The target is a bacterial protein containing an NADPH-dependent FMN reductase-like domain. Its binding site combines helical surface with neighboring loops, and an 85-residue minibinder lies against it.

Target sequence: MSEKILLIFGSPRKNGNTSIVTKWFIEGAESNGATVEVVNANTLKNKVPGCSACMGCQKSDKRECVIDDEVAAVIKRIPEFDALVIATPIYFFGPSAQVKIVMDRMFALDKFNIETGEHLTDKNRAAKAKMVLIATAGGGLDTGLNLLDTTFKMVSDFTGICYESLLVPFCGFNPNSVMQKKDIREKAILFGQNIAASR

Starting binder sequence: PSPLEAMAEELEEYAAEVKIIVDEDGDYELNQAYQDMADIVENAKIALEDPDASDQFKRTLYRDVQEELQDGKEALAEYRRRKAQ

Structure prediction before any mutation:
């Protein structure tokens, strides 16, 4: 059985640096037998700008977002995959808005005791999946990449979901600058191969 | 010239036509289409000059160039429909 990877592409720049790194990742993953389904977060039709804090997902044993839109449909499918990849540029020290819209709704995959607020750590619907970050930044690691990496590590610790990342600093303002970075190309291809080989 | 080089040149010419309109009007959707076209043209040019770029990567770029040309044409047609109303 080949690994099944869901990749949430979160750059508003369809053919910029994040896209280039993502293509190298996919090349590596597919070379090792994985299938990769790409969802462009920029085109998902949503009814809300993020999680509405309604707790509808927690009042049902299905643990599905009750707001019926394309973002909810993507979130519902995450448990079907062996890995969830989030590919995002760093904008203003954080992930893109497009990625954050999707990430906020991933709350539905987890379980809380509504009355006490207690997190039920063994109940996350994506627990068998691997969480993967591909992040690009114009500046160095300290311009948001390390913060986002830390955020995902904290999510990993909180949920028990395994986590790996590829952080790409120093892309500058030029949308194609990583095309010149052979070390990044090699790292991204190898990263894709490693994610695909985890079974 | 390779198929990628020929298609990238065609897309570059089309993107230049769109840029003239975007520079005058600043339409959000048309400008995004222009950026997508310009970015993939530059990626293709860099890959064509890179002796280490794989054939697989160049085939991916060729499909992307074809897609952006089609998407750019659709974006311009939609822009013209909006302006005709």
């Amino acid at each position: 059985m080949s690994e099944k990877i869901l990749l949430i592409f979160g750059s508003p720049r369809k053919n910029g640096n994040t896209s280039i790194v993502t293509k190298w990742f996919i090349e590596g993953a597919e070379s090792n037998g994985a299938t990769v389904e790409v969802v462009n977060a920029n085109t998902l039709k949503n009814k809300v700008p993020g999680c509405s804090a309604c707790m509808g997902c927690q009042k049902s044993d299905k643990r599905e977002c009750v707001i019926d839109d394309e973002v909810a449909a993507v979130i519902k499918r995450i448990p079907e995959f062996d890995a969830l990849v989030i590919a995002t540029p760093i904008y203003f020290f954080g992930p893109s808005a497009q990625v954050k819209i999707v990430m906020d709704r991933m709350f539905a995959l987890d379980k809380f005791n509504i009355e006490t607020g207690e997190h039920l750590t063994d109940k996350n619907r994506a627990a068998k999946a691997k969480m993967v970050l591909i992040a690009t930044a114009g500046g160095g690691l300290d311009t948001g990449l390390n913060l986002l990496d830390t955020t995902f590590k904290m999510v990993s610790d909180f949920t028990g979901i395994c986590y790996e990342s590829l952080l790409v600093p120093f892309c500058g303002f030029n949308p194609n600058s990583v095309m010149q970075k052979k070390d990044i190309r090699e790292k991204a291809i190898l990263f894709g191969q490693n994610i695909a080989a985890s079974r | 010239p390779s198929p990628l080089e020929a298609m990238a040149e065609e897309l570059e010419e089309y993107a230049a036509e769109v840029k003239i309109i975007v520079d005058e009007d600043g339409d959000y959707e048309l400008n995004q289409a222009y950026q997508d076209m310009a970015d993939i043209v530059e990626n293709a040019k860099i890959a064509l000059e890179d002796p280490d770029a794989s054939d697989q990567f160049k085939r991916t770029l060729y499909r992307d160039v074809q897609e952006e040309l089609q998407d750019g044409k659709e974006a311009l047609a939609e822009y013209r429909r909006r302006k005709a109303q």

The site includes a target loop carrying Arg13, Lys14 and Asn15, a helix running through Ile20, Lys23, Trp24, Glu27 and Glu30, and a stretch from Pro175 to Arg185. The binder faces these with its second and third helices and the loop between them. All structures and binding effects here are computed, not measured, and may be mistaken. Each step mutates the best binder so far, called the template, and is judged against it.

The first step combines p.Gln56His and p.Val65Leu, and the predicted binding call is a gain. On the binder's third helix, Gln56 rests against target Glu27. His56 keeps that contact and adds a hydrogen bond to target Glu30. Neither valine nor leucine at 65 touches the target consistently, so the new bond is the likelier cause, although an internal effect of Leu65 is possible. Both mutations enter the template.

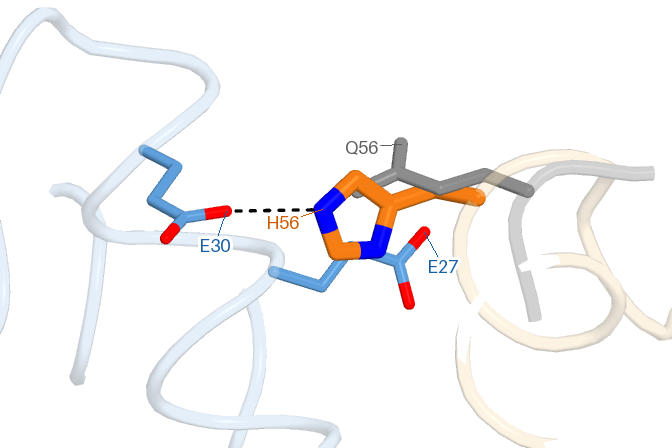
The p.Gln56His mutation beside target Glu27 and Glu30, with the old side chain gray, the new one orange and target residues blue. Only one of the repeated predictions is pictured each time, with dashes for its possible hydrogen bonds; the text follows the consensus of the predictions, so the two can differ.

For p.Phe57Met with p.Asp64Val, the computed verdict is strongly destabilizing for binding. Phe57, on the third helix, lies against target Lys23, Trp24 and Met179, whereas the flexible methionine contacts Arg185 instead. Val64 cannot reproduce the aspartate's salt bridge to target Lys23 and only grazes the surface. New contacts along the binder's second helix evidently fail to compensate, and the template stands.

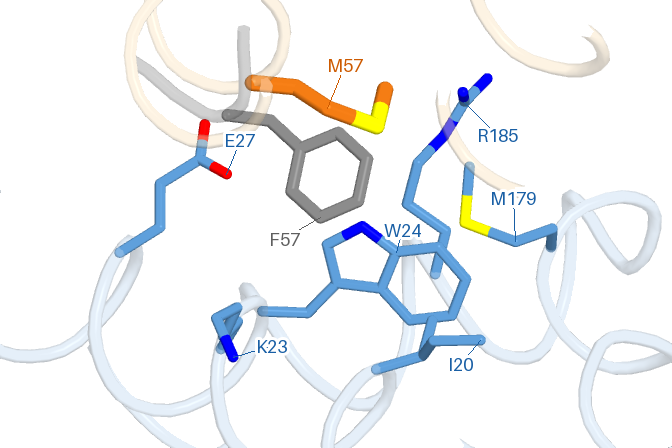
The p.Phe57Met mutation with target Ile20, Lys23, Trp24, Glu27, Met179 and Arg185.

The affinity of the p.Gln35Glu, p.Glu68Gln variant is estimated to be close to the template's. Position 35, on the second helix, only brushes target Arg13 in either form. On the third helix, Gln68 gives up the salt bridge to target Lys14 but preserves the hydrogen bond to Asn15, while binder Asp36 loses contact with Lys14. The charge at 68 may be dispensable, unless Glu35 offsets its loss. Neither mutation is kept.

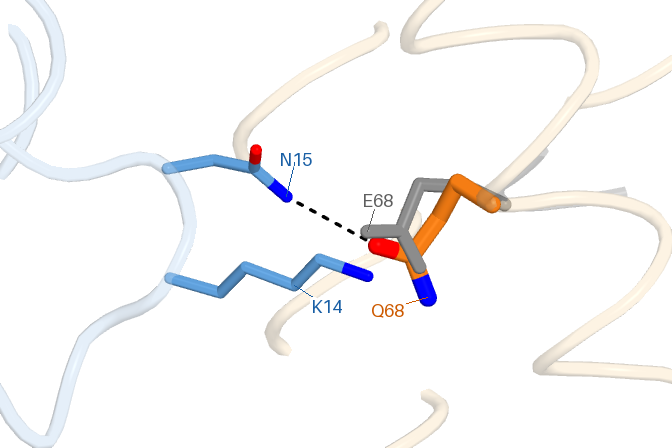
The p.Glu68Gln mutation with target Lys14 and Asn15.

The predicted call for p.Ile40Lys with p.Asp52His is a large loss. In the template, Ile40 of the second helix sits against target Asn15, and Asp52 of the loop pairs with target Lys182. The variant cannot be placed reliably on the target, so its contacts are unknown. Adding a positive charge and removing a negative one plausibly suits this basic site poorly. The template is unchanged.

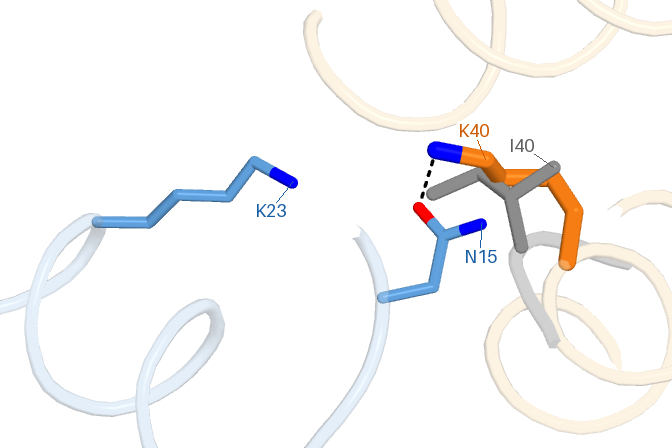
The p.Ile40Lys mutation with target Asn15 and Lys23.

Together, p.Asp64Glu and p.Glu68Asp are predicted to destabilize binding. Glu64 still forms a salt bridge with target Lys23, and Asp68 still engages target Lys14 and Asn15, so the contacts do not explain the decline. Each side chain changes length by a methylene group, which may make the same interactions less comfortable. The pair is discarded.

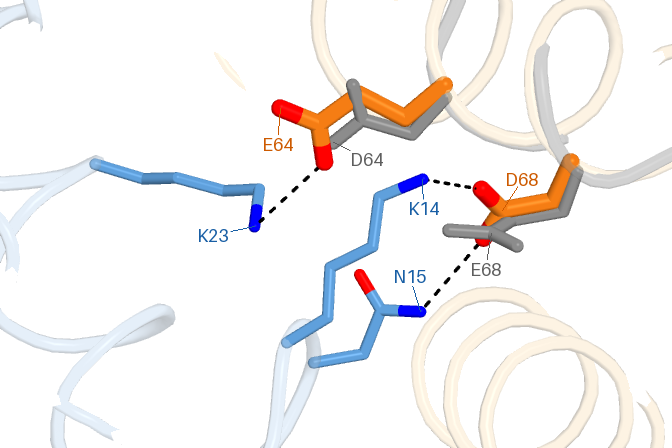
The p.Asp64Glu and p.Glu68Asp mutations with target Lys14, Asn15 and Lys23.

With p.Gln32Leu and p.Ala53Gln, estimated affinity stays near that of the template. Leu32, on the second helix, loses a marginal contact with target Pro12. In the binder's loop, Ala53 hardly reaches target Arg185, while Gln53 lies against it and hydrogen-bonds to target Trp24. Binder Asn43 also gains contact with target Met179. Extra contacts thus need not bring a net benefit, and the template stays.

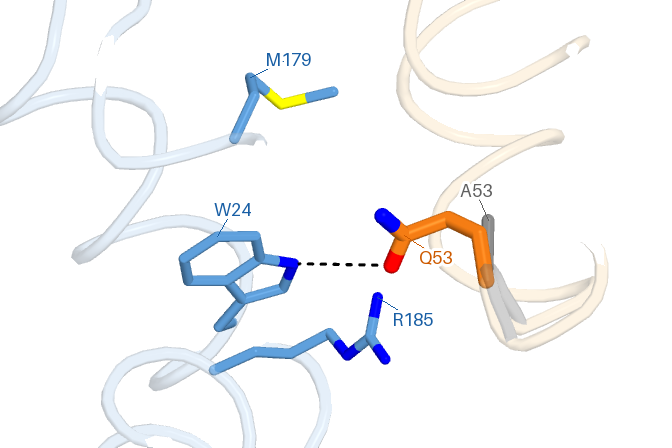
The p.Ala53Gln mutation with target Trp24, Met179 and Arg185.

For p.Ala53Gly with p.Asp64Ser, the modelled binding call is a loss. Glycine, like alanine, only skims target Arg185. Ser64 replaces the salt bridge to target Lys23 with a hydrogen bond from an uncharged group. Weaker attraction to the lysine is a reasonable explanation, though glycine may also loosen the binder's loop. Neither is carried forward.

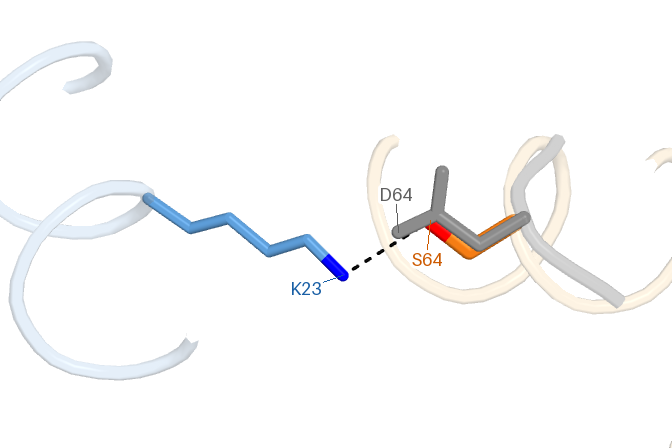
The p.Asp64Ser mutation with target Lys23.

The computed verdict on p.Thr60Ser with p.Glu68Lys is strongly destabilizing for binding. Without threonine's methyl group, position 60 on the third helix retains little contact with target Lys23. Lys68 puts a positive charge beside target Lys14, where glutamate supplied a salt bridge and a hydrogen bond to Asn15. Binder Asp36 and Asp39 also lose contacts with that loop, despite gains elsewhere. Since neutral Gln68 appears tolerable, repulsion and the lost hydrogen bond are likely contributors. The template is retained.

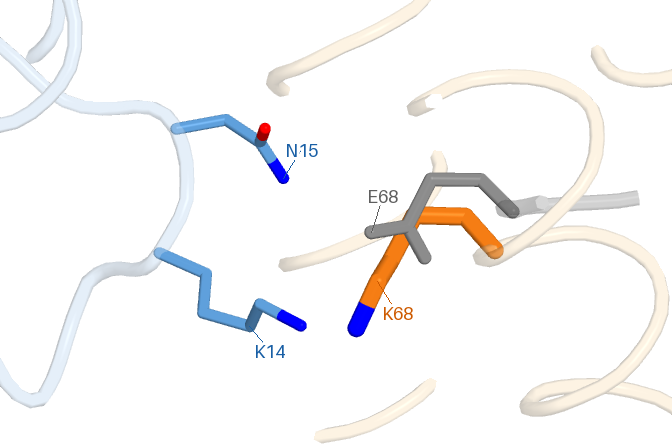
The p.Glu68Lys mutation with target Lys14 and Asn15.

The p.Asp39Asn, p.Asn43Lys variant has an estimated affinity far below the template's. Both positions lie on the second helix. Asp39 normally pairs with target Arg13 and contacts Asn15 and Pro175, while Asn43 touches target Ile20 and hydrogen-bonds to Asn176 and the Asn15 backbone. No dependable bound arrangement emerges for the variant. Neutralizing the acid and putting a long cation in place of a compact amide could each be disruptive, and both are dropped.

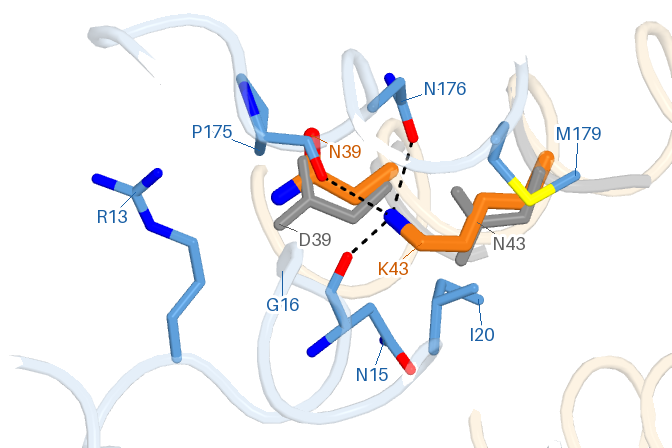
The p.Asp39Asn and p.Asn43Lys mutations with target Arg13, Asn15, Gly16, Ile20, Pro175, Asn176 and Met179.

The predicted binding call for p.Asp36Ser with p.Asp50Gly is a loss. On the second helix, Ser36 preserves a backbone hydrogen bond with target Asn15 but no longer leans on Lys14. In the loop, Gly50 forfeits the aspartate's salt bridges to target Lys182 and Arg185. Each mutation removes an acid near basic residues, which probably costs attraction. The template remains as it is.

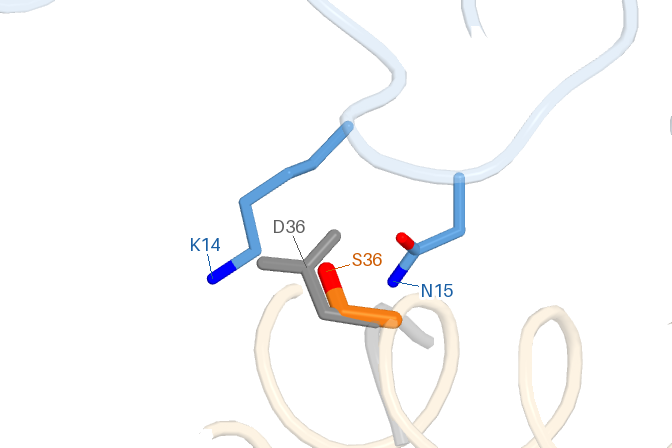
The p.Asp36Ser mutation with target Lys14 and Asn15.

The pairing of p.Asn43Ser and p.Phe57Tyr is computed to be strongly destabilizing for binding. The shorter Ser43 keeps the hydrogen bond to target Asn176 but loses Ile20 and the Asn15 backbone. Tyr57 stays against target Trp24 and Met179 but leaves Lys23, perhaps because its hydroxyl shifts the ring. Either change could account for the result, and neither is adopted.

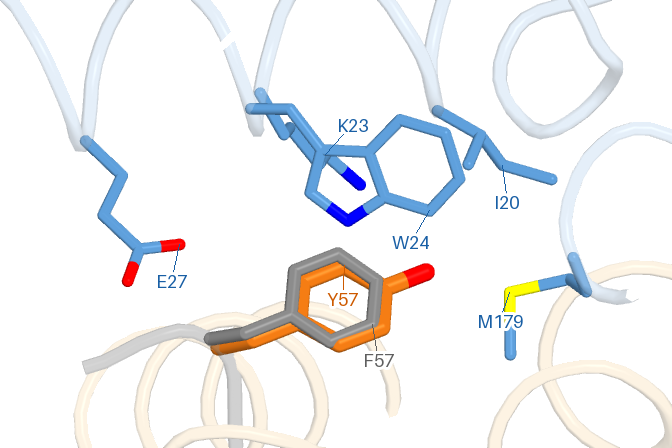
The p.Phe57Tyr mutation with target Ile20, Lys23, Trp24, Glu27 and Met179.

Affinity for p.Ile40Leu with p.Thr60Asn is estimated to be lower than the template's. Leucine meets target Asn15 much as isoleucine does. Asn60, however, has no lasting target contact, and binder Phe57 also separates from target Lys23. This points toward position 60, where threonine's methyl group can cover the nonpolar stem of the lysine. The variant is set aside.

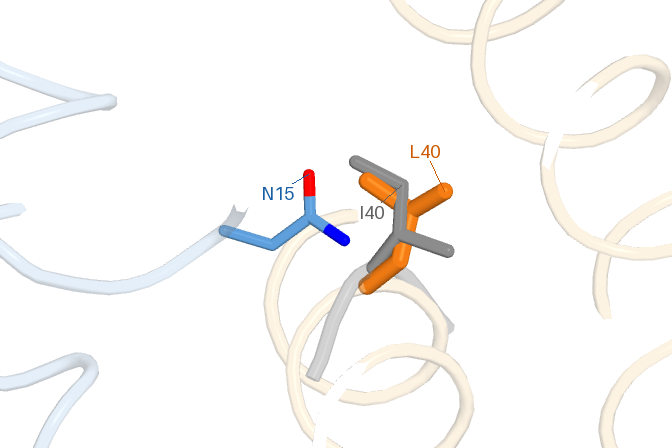
The p.Ile40Leu mutation with target Asn15.

For p.Gln35Lys with p.Ile40Ser, the predicted call is essentially no change in binding. Lys35 remains at the fringe of target Arg13, and the small Ser40 withdraws almost entirely from target Asn15. Position 35 therefore seems permissive, and bulk at 40 appears unnecessary. The template keeps its residues.

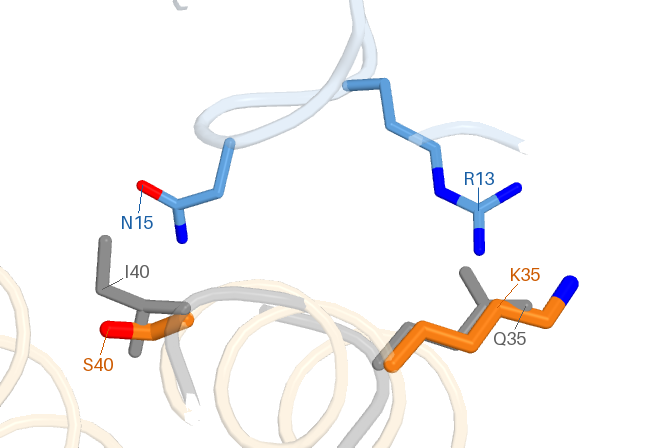
The p.Gln35Lys and p.Ile40Ser mutations with target Arg13 and Asn15.

The computed verdict on p.Ile40Ala with p.His56Tyr is stabilizing for binding. Ala40 scarcely contacts target Asn15, while nearby binder Asn43 gains contact with target Met179. Tyr56, like histidine, rests on target Glu27 and hydrogen-bonds to Glu30. These contacts do not settle the cause: alanine favors helices and may ease the fit, while the larger ring may meet the glutamates better. Both mutations join the template.

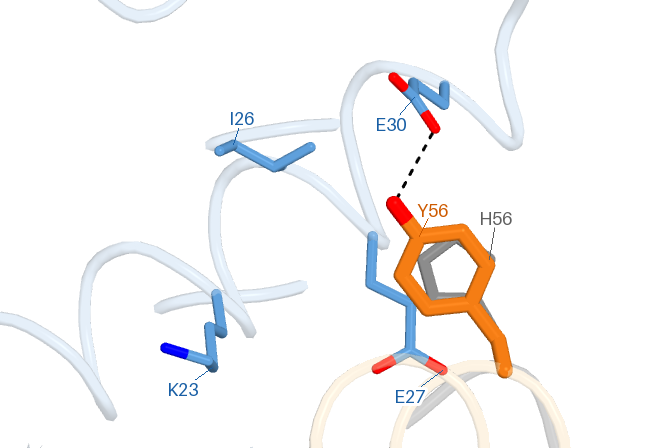
The p.His56Tyr mutation with target Lys23, Ile26, Glu27 and Glu30.

The p.Ala40Ile, p.Asp64Lys variant's affinity is estimated to fall below that of the new template. Ile40 restores the contact with target Asn15. Lys64 touches target Lys23 but substitutes a like charge for the salt bridge, and binder Leu61 loses its contact with that lysine. The charge reversal is a plausible cause, although giving up Ala40 may also matter. Neither mutation is kept.

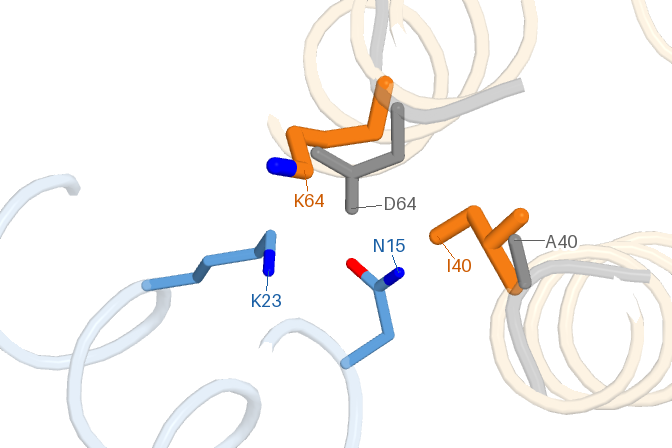
The p.Ala40Ile and p.Asp64Lys mutations with target Asn15 and Lys23.

The best design overall carries p.Ile40Ala, p.Gln56Tyr and p.Val65Leu relative to the start. It is predicted to bind far better than the starting binder, and its interface is modelled with confidence.

Final binder sequence: PSPLEAMAEELEEYAAEVKIIVDEDGDYELNQAYQDMADAVENAKIALEDPDASDYFKRTLYRDLQEELQDGKEALAEYRRRKAQ

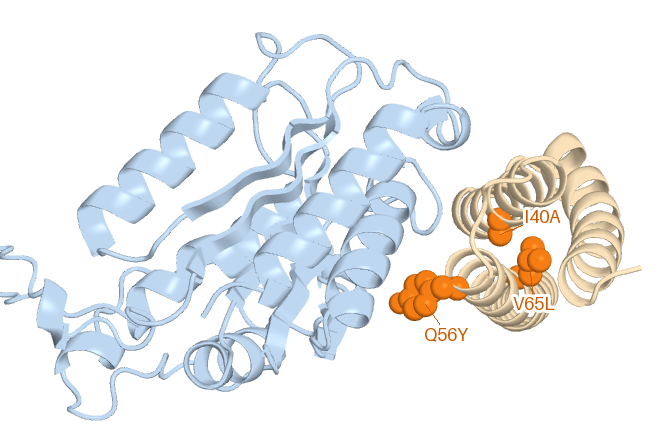
The final complex, with the target pale blue, the binder pale orange and side chains that differ from the start as orange spheres.

The predictions favor a binder that answers this target's basic residues with well-placed acids: Asp39 for Arg13, Glu68 and Asp71 for Lys14, Asp64 for Lys23, and Asp50 and Asp52 for Arg185 and Lys182, with Asp36 alongside Lys14 and Asn15. Between these, they favor the compact amide of binder Asn43 bridging target Asn15 and Asn176, and the nonpolar ring of binder Phe57 against target Lys23, Trp24 and Met179, with binder Thr60 also covering Lys23. Binder position 56 suits a ring that can hydrogen-bond to target Glu30, and position 40 can be small.

Binder positions 32, 35 and 53 seem to tolerate some variation. The predictions argue against lysine at 40, 43, 64 or 68, against removing acids at 36, 39, 50, 52 or 64, and against even conservative replacements at 43, 57, 60 or 64. Because every step changes a pair of residues, these preferences remain inferences, best supported where several variants agree.